The starting design is a 124-residue nanobody (VHH) modelled against the molybdopterin synthase sulfur carrier subunit of Leeuwenhoekiella aequorea. Both chains are numbered sequentially, without an antibody numbering scheme. All structures and effects on binding are computed predictions rather than measurements.

Target sequence: MTITLKYFGQLAEVFETSEETRDLENINVTDLIKEISSGYDLDHIPYQIAVNQRIIDCNEQVNLNDGDTLALLPPFAGG

Starting nanobody: QVQLQESGGGLVQAGGSLRLSCAASGRTSSIKIVGWFRQAPGKEREFVAAISLELGFTYDADSVKGRFAISRDNAKNTVYLQMNSLKPEDTAVYYCAAKIEDAMSTRPGEYDYWGQGTQVTVSS

Modelled complex:
């Protein structure tokens, strides 16, 4: 399946791009984050995750479908 | 100046649906975030949902997640709150609020402009 990844704010600087696509098989958000963060120091950078523009909570189990967009964005203020 | 006007409130039976509208007028290009809040008698205003107008990101409170959806129509300067599977505990005055800083927030004190509110009453 094809997933679009979008990076906002500081995340775009870390990944050196604002957008990329990946062809993946049967993956949830947690596993995709582990895969794309391999080789990057994200442990000290706060961010939020959105699937198809809907911000998800850290405890939310979300499976990805073909054509979905995953976004990494700065955390919301006052949160 | 920005003016916000809510509409779409009313009386509905539990399990029903309503769609609230928030029409913005005035200097609407300055608005970055629109949120919905609600206040039941004797309670503090509670965050319901918010949307980033430029980027389209949305966030919903846990109490309404899966039942309510915030959306926008940029051509009409209007933000909507679709409310499905309504429960008596959703009964409240619903307020539309707008924020000029482009940073999502669940805190009422961070919003710059407020509508007058629309009553939603859910009967059992």
């Amino acid at each position: 399946m094809t997933i679009t990844l979008k990076y906002f704010g500081q995340l775009a600087e870390v990944f050196e791009t604002s957008e990329e696509t990946r062809d993946l098989e049967n993956i949830n958000v947690t596993d995709l984050i582990k895969e794309i963060s391999s080789g990057y120091d994200l442990d000290h950078i706060p961010y939020q995750i959105a699937v198809n523009q809907r911000i998800i909570d850290c405890n939310e189990q979300v499976n990805l479908n073909d054509g979905d967009t995953l976004a990494l964005l700065p955390p919301f203020a006052g949160g | 100046q920005v003016q916000l006007q809510e509409s779409g409130g009313g009386l509905v039976q539990a399990g029903g649906s309503l769609r609230l509208s928030c029409a913005a007028s005035g200097r609407t290009s300055s608005i970055k975030i629109v949120g919905w809040f609600r206040q039941a008698p004797g309670k503090e205003r509670e965050f319901v949902a918010a949307i980033s107008l430029e980027l389209g990101f949305t966030y919903d409170a846990d109490s309404v997640k899966g039942r309510f959806a915030i959306s926008r129509d940029n051509a009409k300067n209007t933000v909507y709150l679709q409310m499905n599977s309504l429960k008596p505990e959703d009964t409240a005055v619903y307020y539309c609020a707008a924020k000029i800083e482009d940073a999502m927030s669940t805190r009422p004190g961070e919003y710059d402009y407020w509508g007058q509110g629309t009553q939603v009453t859910v009967s059992s």

The nanobody's CDR2 loop lies along target Gln53 and Ile55, with backbone hydrogen bonds from Thr58 to both and from Leu55 to the glutamine. Leu55 also rests on target Phe8, while Phe57 covers a largely nonpolar patch formed by target Phe8, Ala50, Gln53, Ile55, Ala71 and Leu73. Tyr59 lies against target Ile55 and Phe76 and hydrogen-bonds to target Asp57. That aspartate forms a salt bridge with framework Lys65 and sits near the like-charged framework Asp62.

CDR3 meets the target's C-terminal tail. Met104 contacts target Phe76 and pairs its backbone with target Ala77, and Arg107 lies against target Gly78, hydrogen-bonding to its backbone.

Mutations are always in the nanobody. Each trial is made from and compared with the template, the best design so far.

## Trial 1

Gly56Tyr + Tyr59Ala + Ser105Tyr is predicted to impair binding severely, and no reliable pose emerges. Alanine cannot supply Tyr59's ring or its hydrogen bond to target Asp57. The new tyrosines add bulk where small residues only grazed target Gln53 and Ala77. Lost contacts and crowding are both plausible causes, and the starting design remains the template.

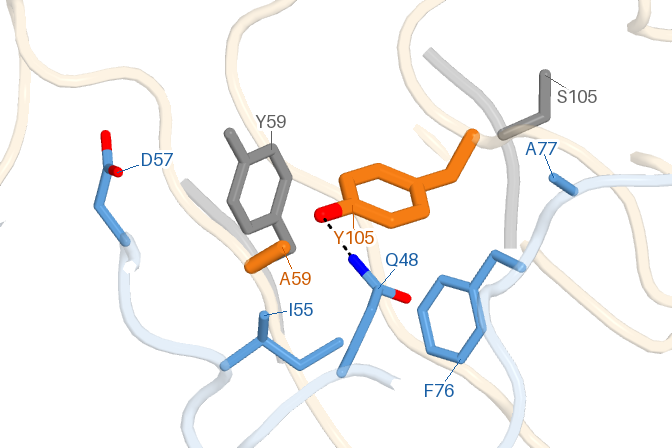
Ser105Tyr and Tyr59Ala near target Ile55, Asp57, Phe76 and Ala77, with old side chains gray, new ones orange and target residues blue. Each close-up shows one of several predicted models, with close polar atoms joined by dashes; only those that persist from model to model count as bonds in the text.

## Trial 2

Ile33Val leaves predicted binding essentially unchanged. Neither side chain at this CDR1 position makes steady contact with the target, which probably explains why one methyl group matters little. The mutation is not retained.

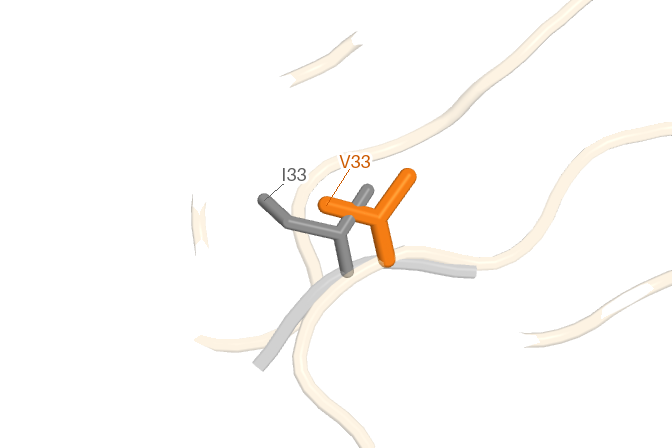
Ile33Val, with no target residue close enough to be drawn.

## Trial 3

Gly56Ser + Phe57His + Met104Tyr is predicted to impair binding sharply and is discarded. The complex cannot be modelled with confidence. Histidine offers a smaller, more polar ring to the patch around target Phe8 and Leu73, tyrosine replaces a flexible methionine beside target Phe76, and serine adds a side chain near target Gln53. Any of these could be responsible.

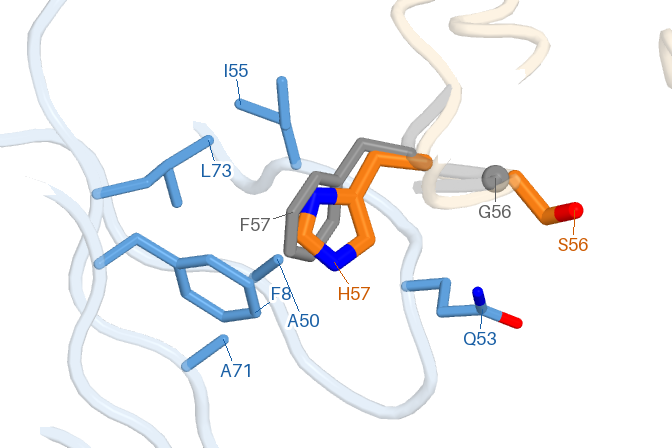
Phe57His and Gly56Ser overlaid on the earlier design's pose, with target Phe8, Gln53, Ile55 and Leu73.

## Trial 4

With Arg107Asn, predicted binding stays about the same. Arginine's contacts with target Gly78, including the hydrogen bond, give way to packing against target Gly79. The end of the tail seems to accept either arrangement, and the template keeps arginine.

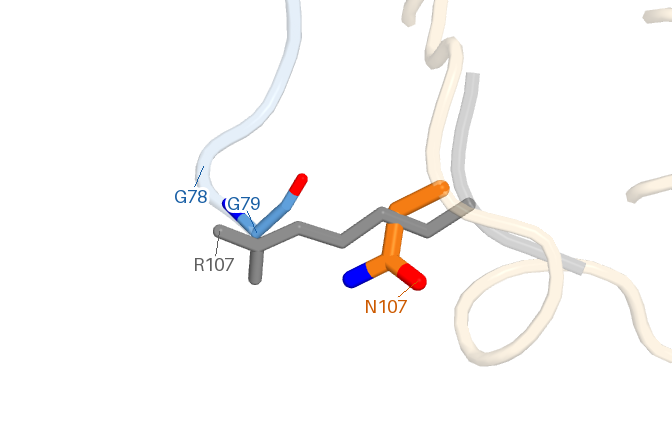
Arg107Asn beside target Gly78 and Gly79.

## Trial 5

Leu55Glu + Lys99Arg + Gly109Glu is predicted to improve binding and becomes the template. Glu55 keeps the backbone hydrogen bond to target Gln53, although here it loses leucine's contact with target Phe8. In CDR3, Arg99 just reaches target Ala77, and Glu109 makes no steady contact. Elsewhere, Tyr59 now packs against target Asp57 and Thr106 against target Phe76. The gain may reflect better seating of both loops, but cannot be assigned to one mutation.

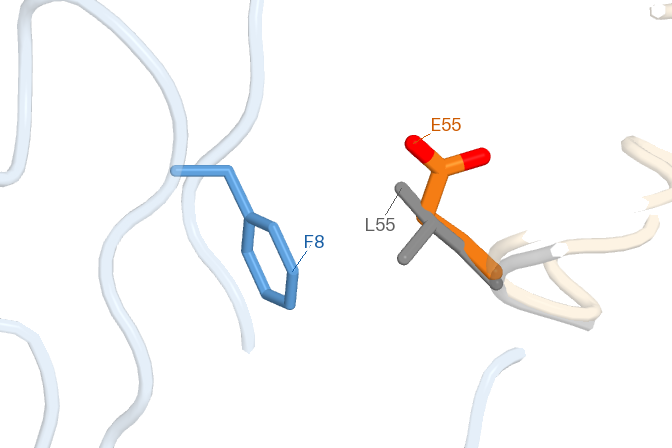
Leu55Glu beside target Phe8.

## Trial 6

Ala103Leu alone is predicted to improve binding and is carried forward. Alanine touched only target Ala77, whereas leucine also reaches target Pro74, and Arg107 gains packing against target Gly78. The longer aliphatic side chain probably helps by covering the nonpolar proline ring at the base of the tail.

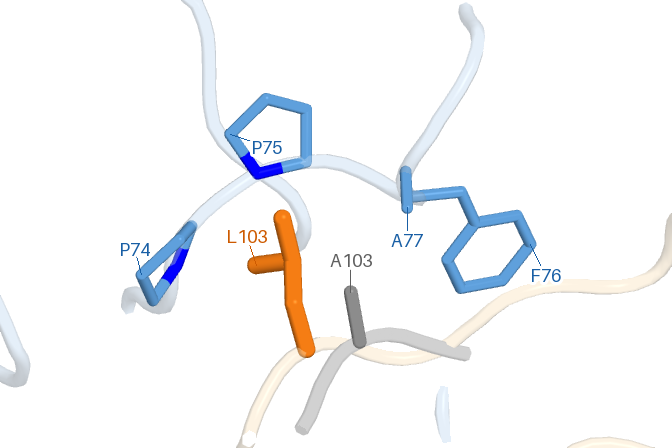
Ala103Leu with target Pro74, Pro75, Phe76 and Ala77.

## Trial 7

Lys32Gly + Leu53Thr + Ser105Ala is predicted to improve binding, and all three enter the template. Nanobody positions 32 and 53 have no steady target contact before or after, and Ala105 brushes target Ala77 as serine did. Glu110 gains contact with that alanine, while Arg107 loses its packing on target Gly78. These shifts do not clearly explain the gain.

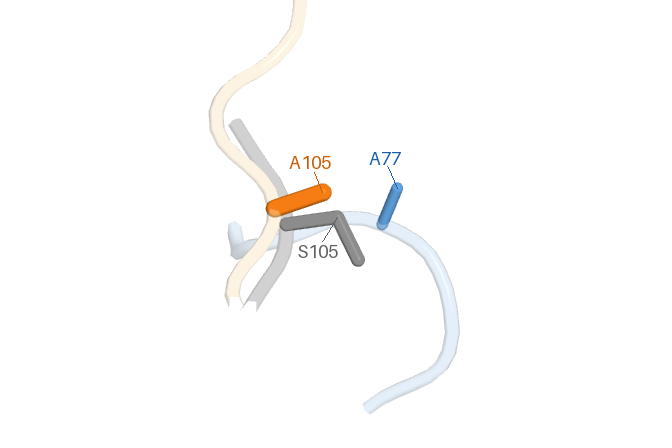
Ser105Ala beside target Ala77.

## Trial 8

Phe57Ile is predicted to impair binding and is dropped. Isoleucine still meets target Phe8, Gln53, Ile55 and Leu73, but no longer reaches target Ala50 or Ala71. Tyr59 also loses its packing against target Asp57. Hydrophobicity alone appears insufficient here, since the shorter, branched side chain covers less of the patch than a flat ring does.

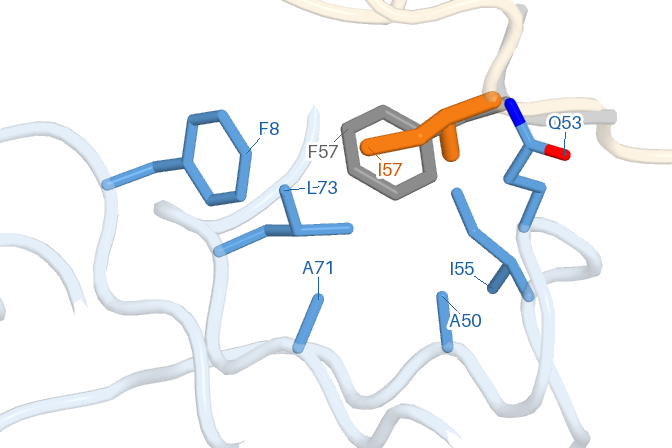
Phe57Ile among target Phe8, Ala50, Gln53, Ile55, Ala71 and Leu73.

## Trial 9

For Gly56Leu + Tyr59Phe + Arg99Tyr, the prediction is greatly impaired binding, without a dependable pose. Phenylalanine preserves Tyr59's ring but lacks the hydroxyl that bonds to target Asp57. Leucine may crowd target Gln53 or strain CDR2, since glycine permits backbone angles that other residues disfavor. Arg99 had only marginal contact with target Ala77. The causes cannot be separated, and the template stands.

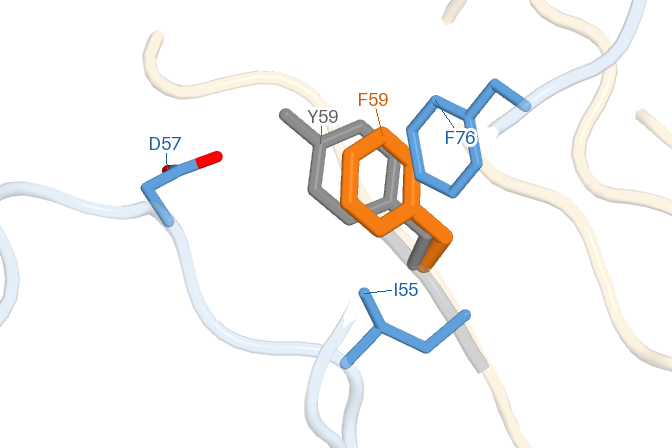
Tyr59Phe overlaid on the earlier design's pose, with target Ile55, Asp57 and Phe76.

## Trial 10

Glu110Leu has no appreciable effect on predicted binding and is not adopted. Both side chains rest against target Ala77, suggesting that this contact needs neither a charge nor a more hydrophobic partner.

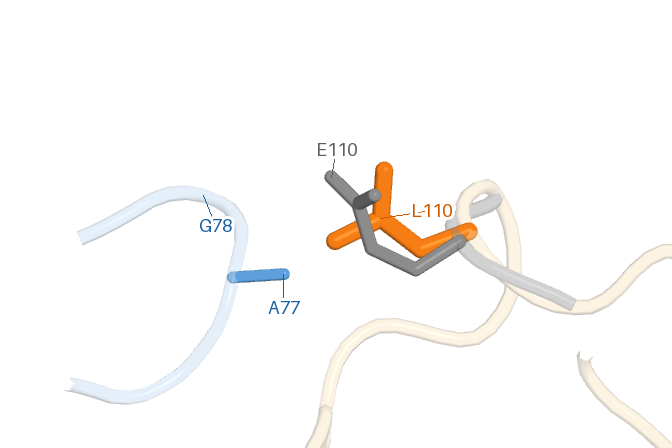
Glu110Leu near target Ala77 and Gly78.

## Trial 11

Gly56Thr + Leu103Trp + Arg107Tyr is predicted to impair binding heavily, leaving the placement uncertain and the template unchanged. Tryptophan may be too large for leucine's place against target Pro74 and Ala77. Tyrosine removes the arginine bonded to target Gly78, although asparagine was tolerated there. Gly56 has now been replaced in four variants, all with large predicted losses, but never on its own.

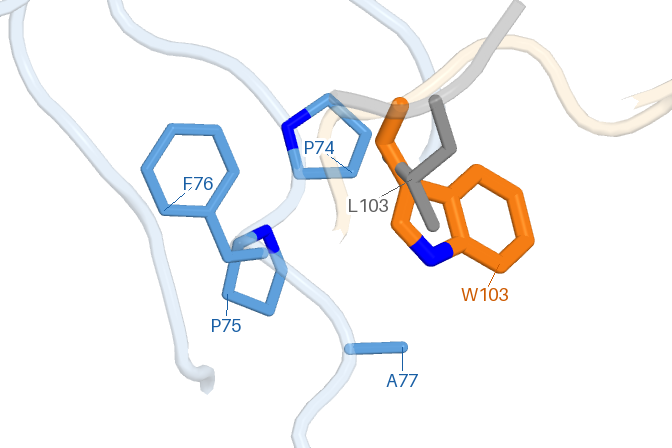
Leu103Trp with target Pro74, Pro75, Phe76 and Ala77.

## Trial 12

A large predicted impairment of binding follows Glu55Ala + Tyr59Leu + Arg107Lys, which is set aside. No trustworthy pose is found. In the current template Glu55 does lie against target Phe8, a contact alanine may be too short to make. Leucine cannot reproduce Tyr59's hydrogen bond to target Asp57, while lysine keeps the charge near target Gly78 with less reach. The CDR2 changes seem the likelier causes.

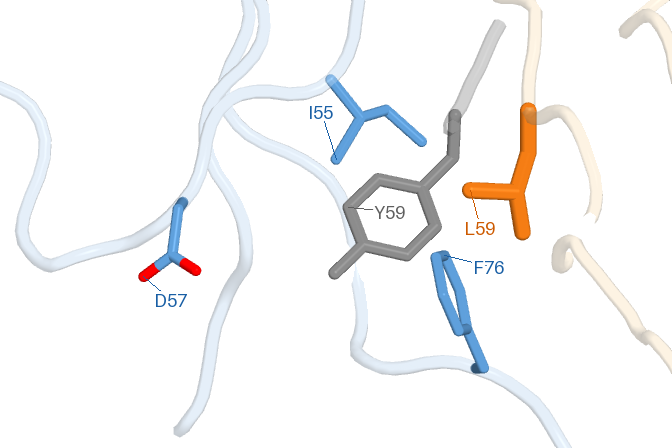
Tyr59Leu with target Ile55, Asp57 and Phe76.

## Trial 13

Ile33Val + Ser52Thr + Glu101Gly is predicted to improve binding and forms the new template. None of these positions, one in each CDR, steadily touches the target before or after, so contacts do not account for the result. An effect on loop shape is possible. Ile33Val was neutral alone in an earlier template, which hints at the other mutations or the combination.

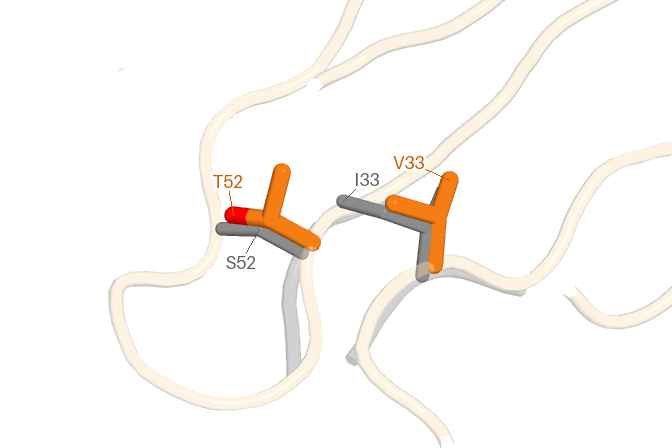
Ile33Val and Ser52Thr, with no target residue near enough to be shown.

## Trial 14

Phe57Tyr makes little difference to predicted binding, so phenylalanine stays. Tyrosine retains the ring's full set of contacts, including target Ala50 and Ala71, and framework Lys65 gains a salt bridge to target Glu60. Set against the isoleucine result, this suggests that the patch favors the ring's shape and tolerates an added hydroxyl.

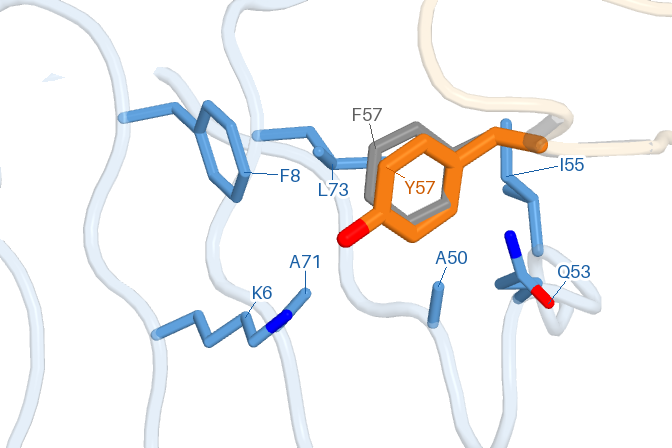
Phe57Tyr with target Lys6, Phe8, Ala50, Gln53, Ile55, Ala71 and Leu73.

## Trial 15

Thr58Met + Tyr59Val + Glu110Leu is predicted to impair binding and is not kept. Met58 preserves the backbone pairing and adds packing against target Gln53, and Leu110 still meets target Ala77. Val59 touches target Ile55 and Phe76 but loses all contact with target Asp57. That aspartate also loses its salt bridge to Lys65 and its unfavorable proximity to Asp62. Since Glu110Leu was neutral earlier, disengagement from target Asp57 is a likely cause, though Thr58Met may contribute.

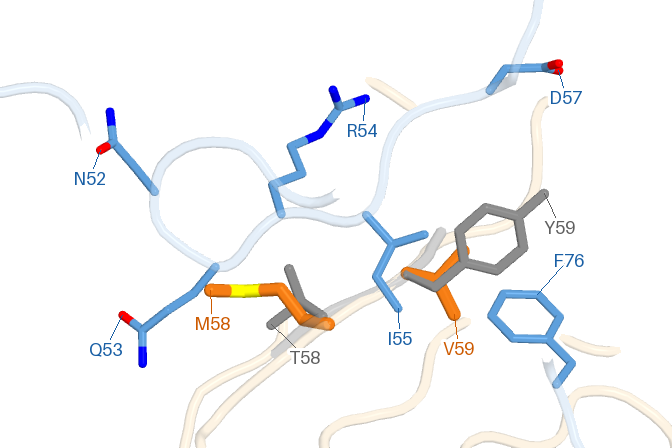
Thr58Met and Tyr59Val with target Gln53, Arg54, Ile55, Asp57 and Phe76.

## Trial 16

Phe57Lys + Leu103Ile + Glu110Gly is predicted to impair binding drastically and yields no credible pose. Lysine brings a charge to the nonpolar patch around target Ala50 and Leu73, where burying it would be costly. Isoleucine alters the branching next to target Pro74, and glycine removes the side chain touching target Ala77. Loss of the ring is a plausible main cause, and the template is retained.

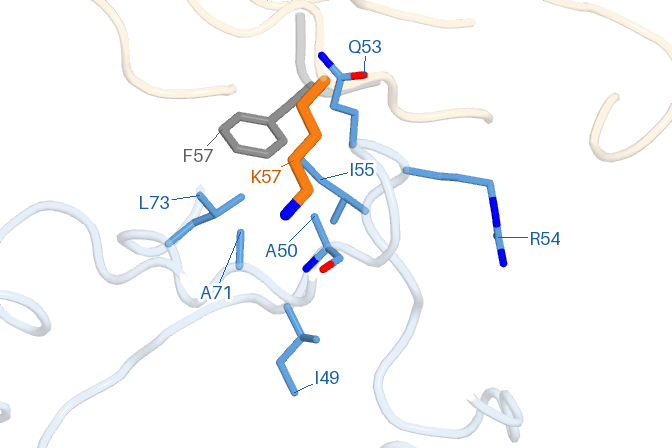
Phe57Lys overlaid on the earlier design's pose, with target Ala50, Gln53, Ile55, Ala71 and Leu73.

## Trial 17

With Phe57Asp + Tyr59Ser + Met104Asp, binding is predicted to be strongly impaired, and the variant is rejected. Its position on the target is unresolved. Both CDR2 rings are lost, along with the methionine that in the template lies against target Ile55 and Phe76. Short polar or charged side chains probably cover these nonpolar surfaces poorly.

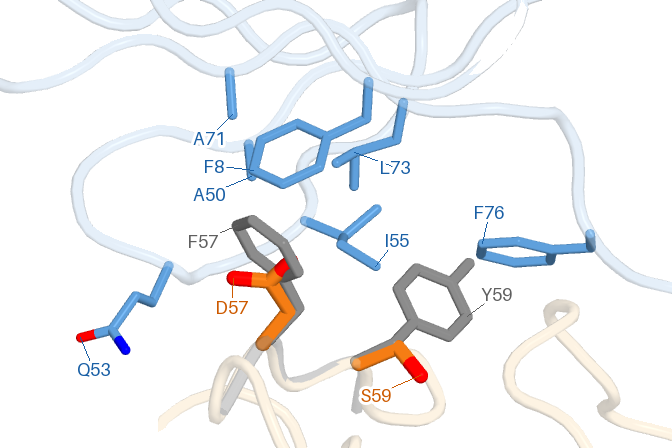
Phe57Asp and Tyr59Ser overlaid on the earlier design's pose, with target Phe8, Ile55, Leu73 and Phe76.

## Trial 18

Phe57Tyr + Tyr59Asp + Leu103Gly is predicted to impair binding markedly, with no well-defined complex, and is not carried forward. Phe57Tyr was neutral in this same template, which points to the other mutations. Aspartate at position 59 would face target Asp57 with a like charge instead of donating a hydrogen bond. Glycine gives up leucine's side-chain contact with target Pro74 and Ala77.

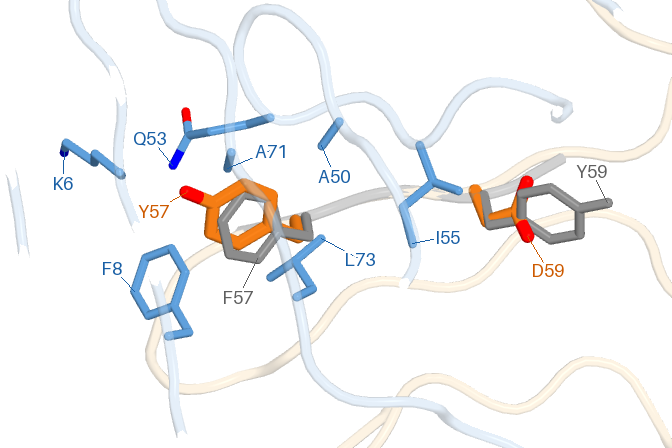
Phe57Tyr and Tyr59Asp with target Phe8, Ala50, Gln53, Ile55, Ala71 and Leu73.

## Trial 19

Phe57Gly + Arg99Val + Glu110Ser is predicted to impair binding by a wide margin, and the template is unchanged. The pose is indeterminate. Glycine leaves no side chain to cover target Phe8, Leu73 and their neighbors. Arg99 and Glu110 met only target Ala77, so the missing ring is the likeliest explanation, though it is not isolated here.

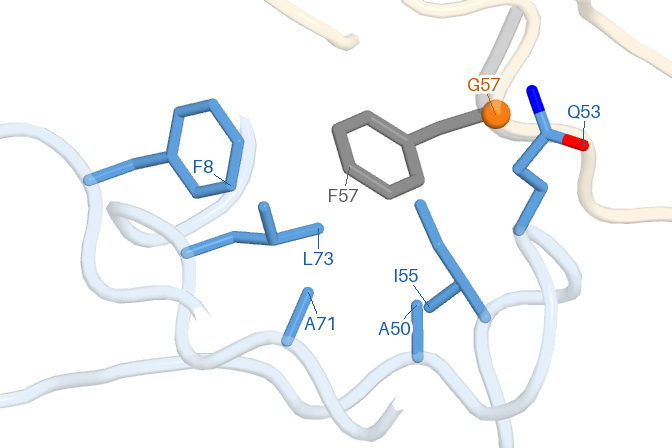
Phe57Gly overlaid on the earlier design's pose, with target Phe8, Ala50, Gln53, Ile55, Ala71 and Leu73.

## Final design and target preferences

The best design is the template from trial 13. It is predicted to bind far better than the start, with a confidently modelled interface. It carries Lys32Gly + Ile33Val + Ser52Thr + Leu53Thr + Leu55Glu + Lys99Arg + Glu101Gly + Ala103Leu + Ser105Ala + Gly109Glu.

Final nanobody: QVQLQESGGGLVQAGGSLRLSCAASGRTSSIGVVGWFRQAPGKEREFVAAITTEEGFTYDADSVKGRFAISRDNAKNTVYLQMNSLKPEDTAVYYCAARIGDLMATRPEEYDYWGQGTQVTVSS

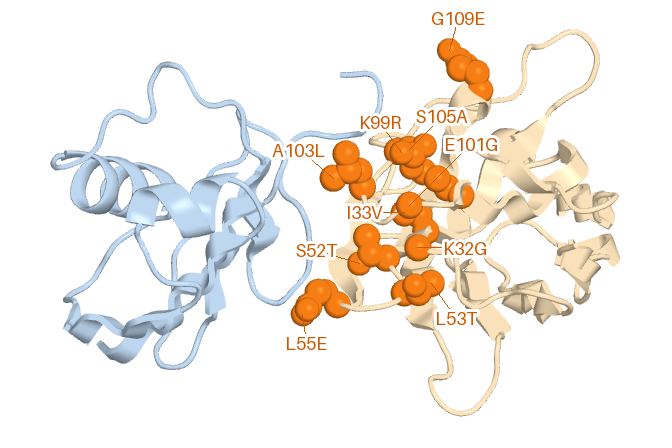
The whole final complex, with the target pale blue, the nanobody pale orange and side chains that differ from the start as orange spheres.

In CDR2, the predictions favor phenylalanine or tyrosine at position 57, spanning target Phe8, Ala50, Ile55, Ala71 and Leu73. Beside it, the backbones of nanobody residues 55 and 58 bond to target Gln53, with residue 58 also pairing with target Ile55. Tyrosine appears preferred at position 59, where it covers target Ile55 and Phe76 and joins framework Lys65 in engaging target Asp57.

In CDR3, they favor leucine over alanine at position 103, against target Pro74 and Ala77. Met104 supplies nonpolar contact with target Ile55 and Phe76 and a backbone bond to target Ala77. Positions 107 and 110 are more permissive, accepting asparagine and leucine respectively.

The predictions argue against small, branched or charged residues at nanobody position 57, and against replacing Gly56, Tyr59 or Met104. Apart from Phe57Ile, these cautions rest on combined mutations. The safest reading is to keep the CDR2 rings and backbone pairing, and to meet the target's tail with medium-sized nonpolar side chains.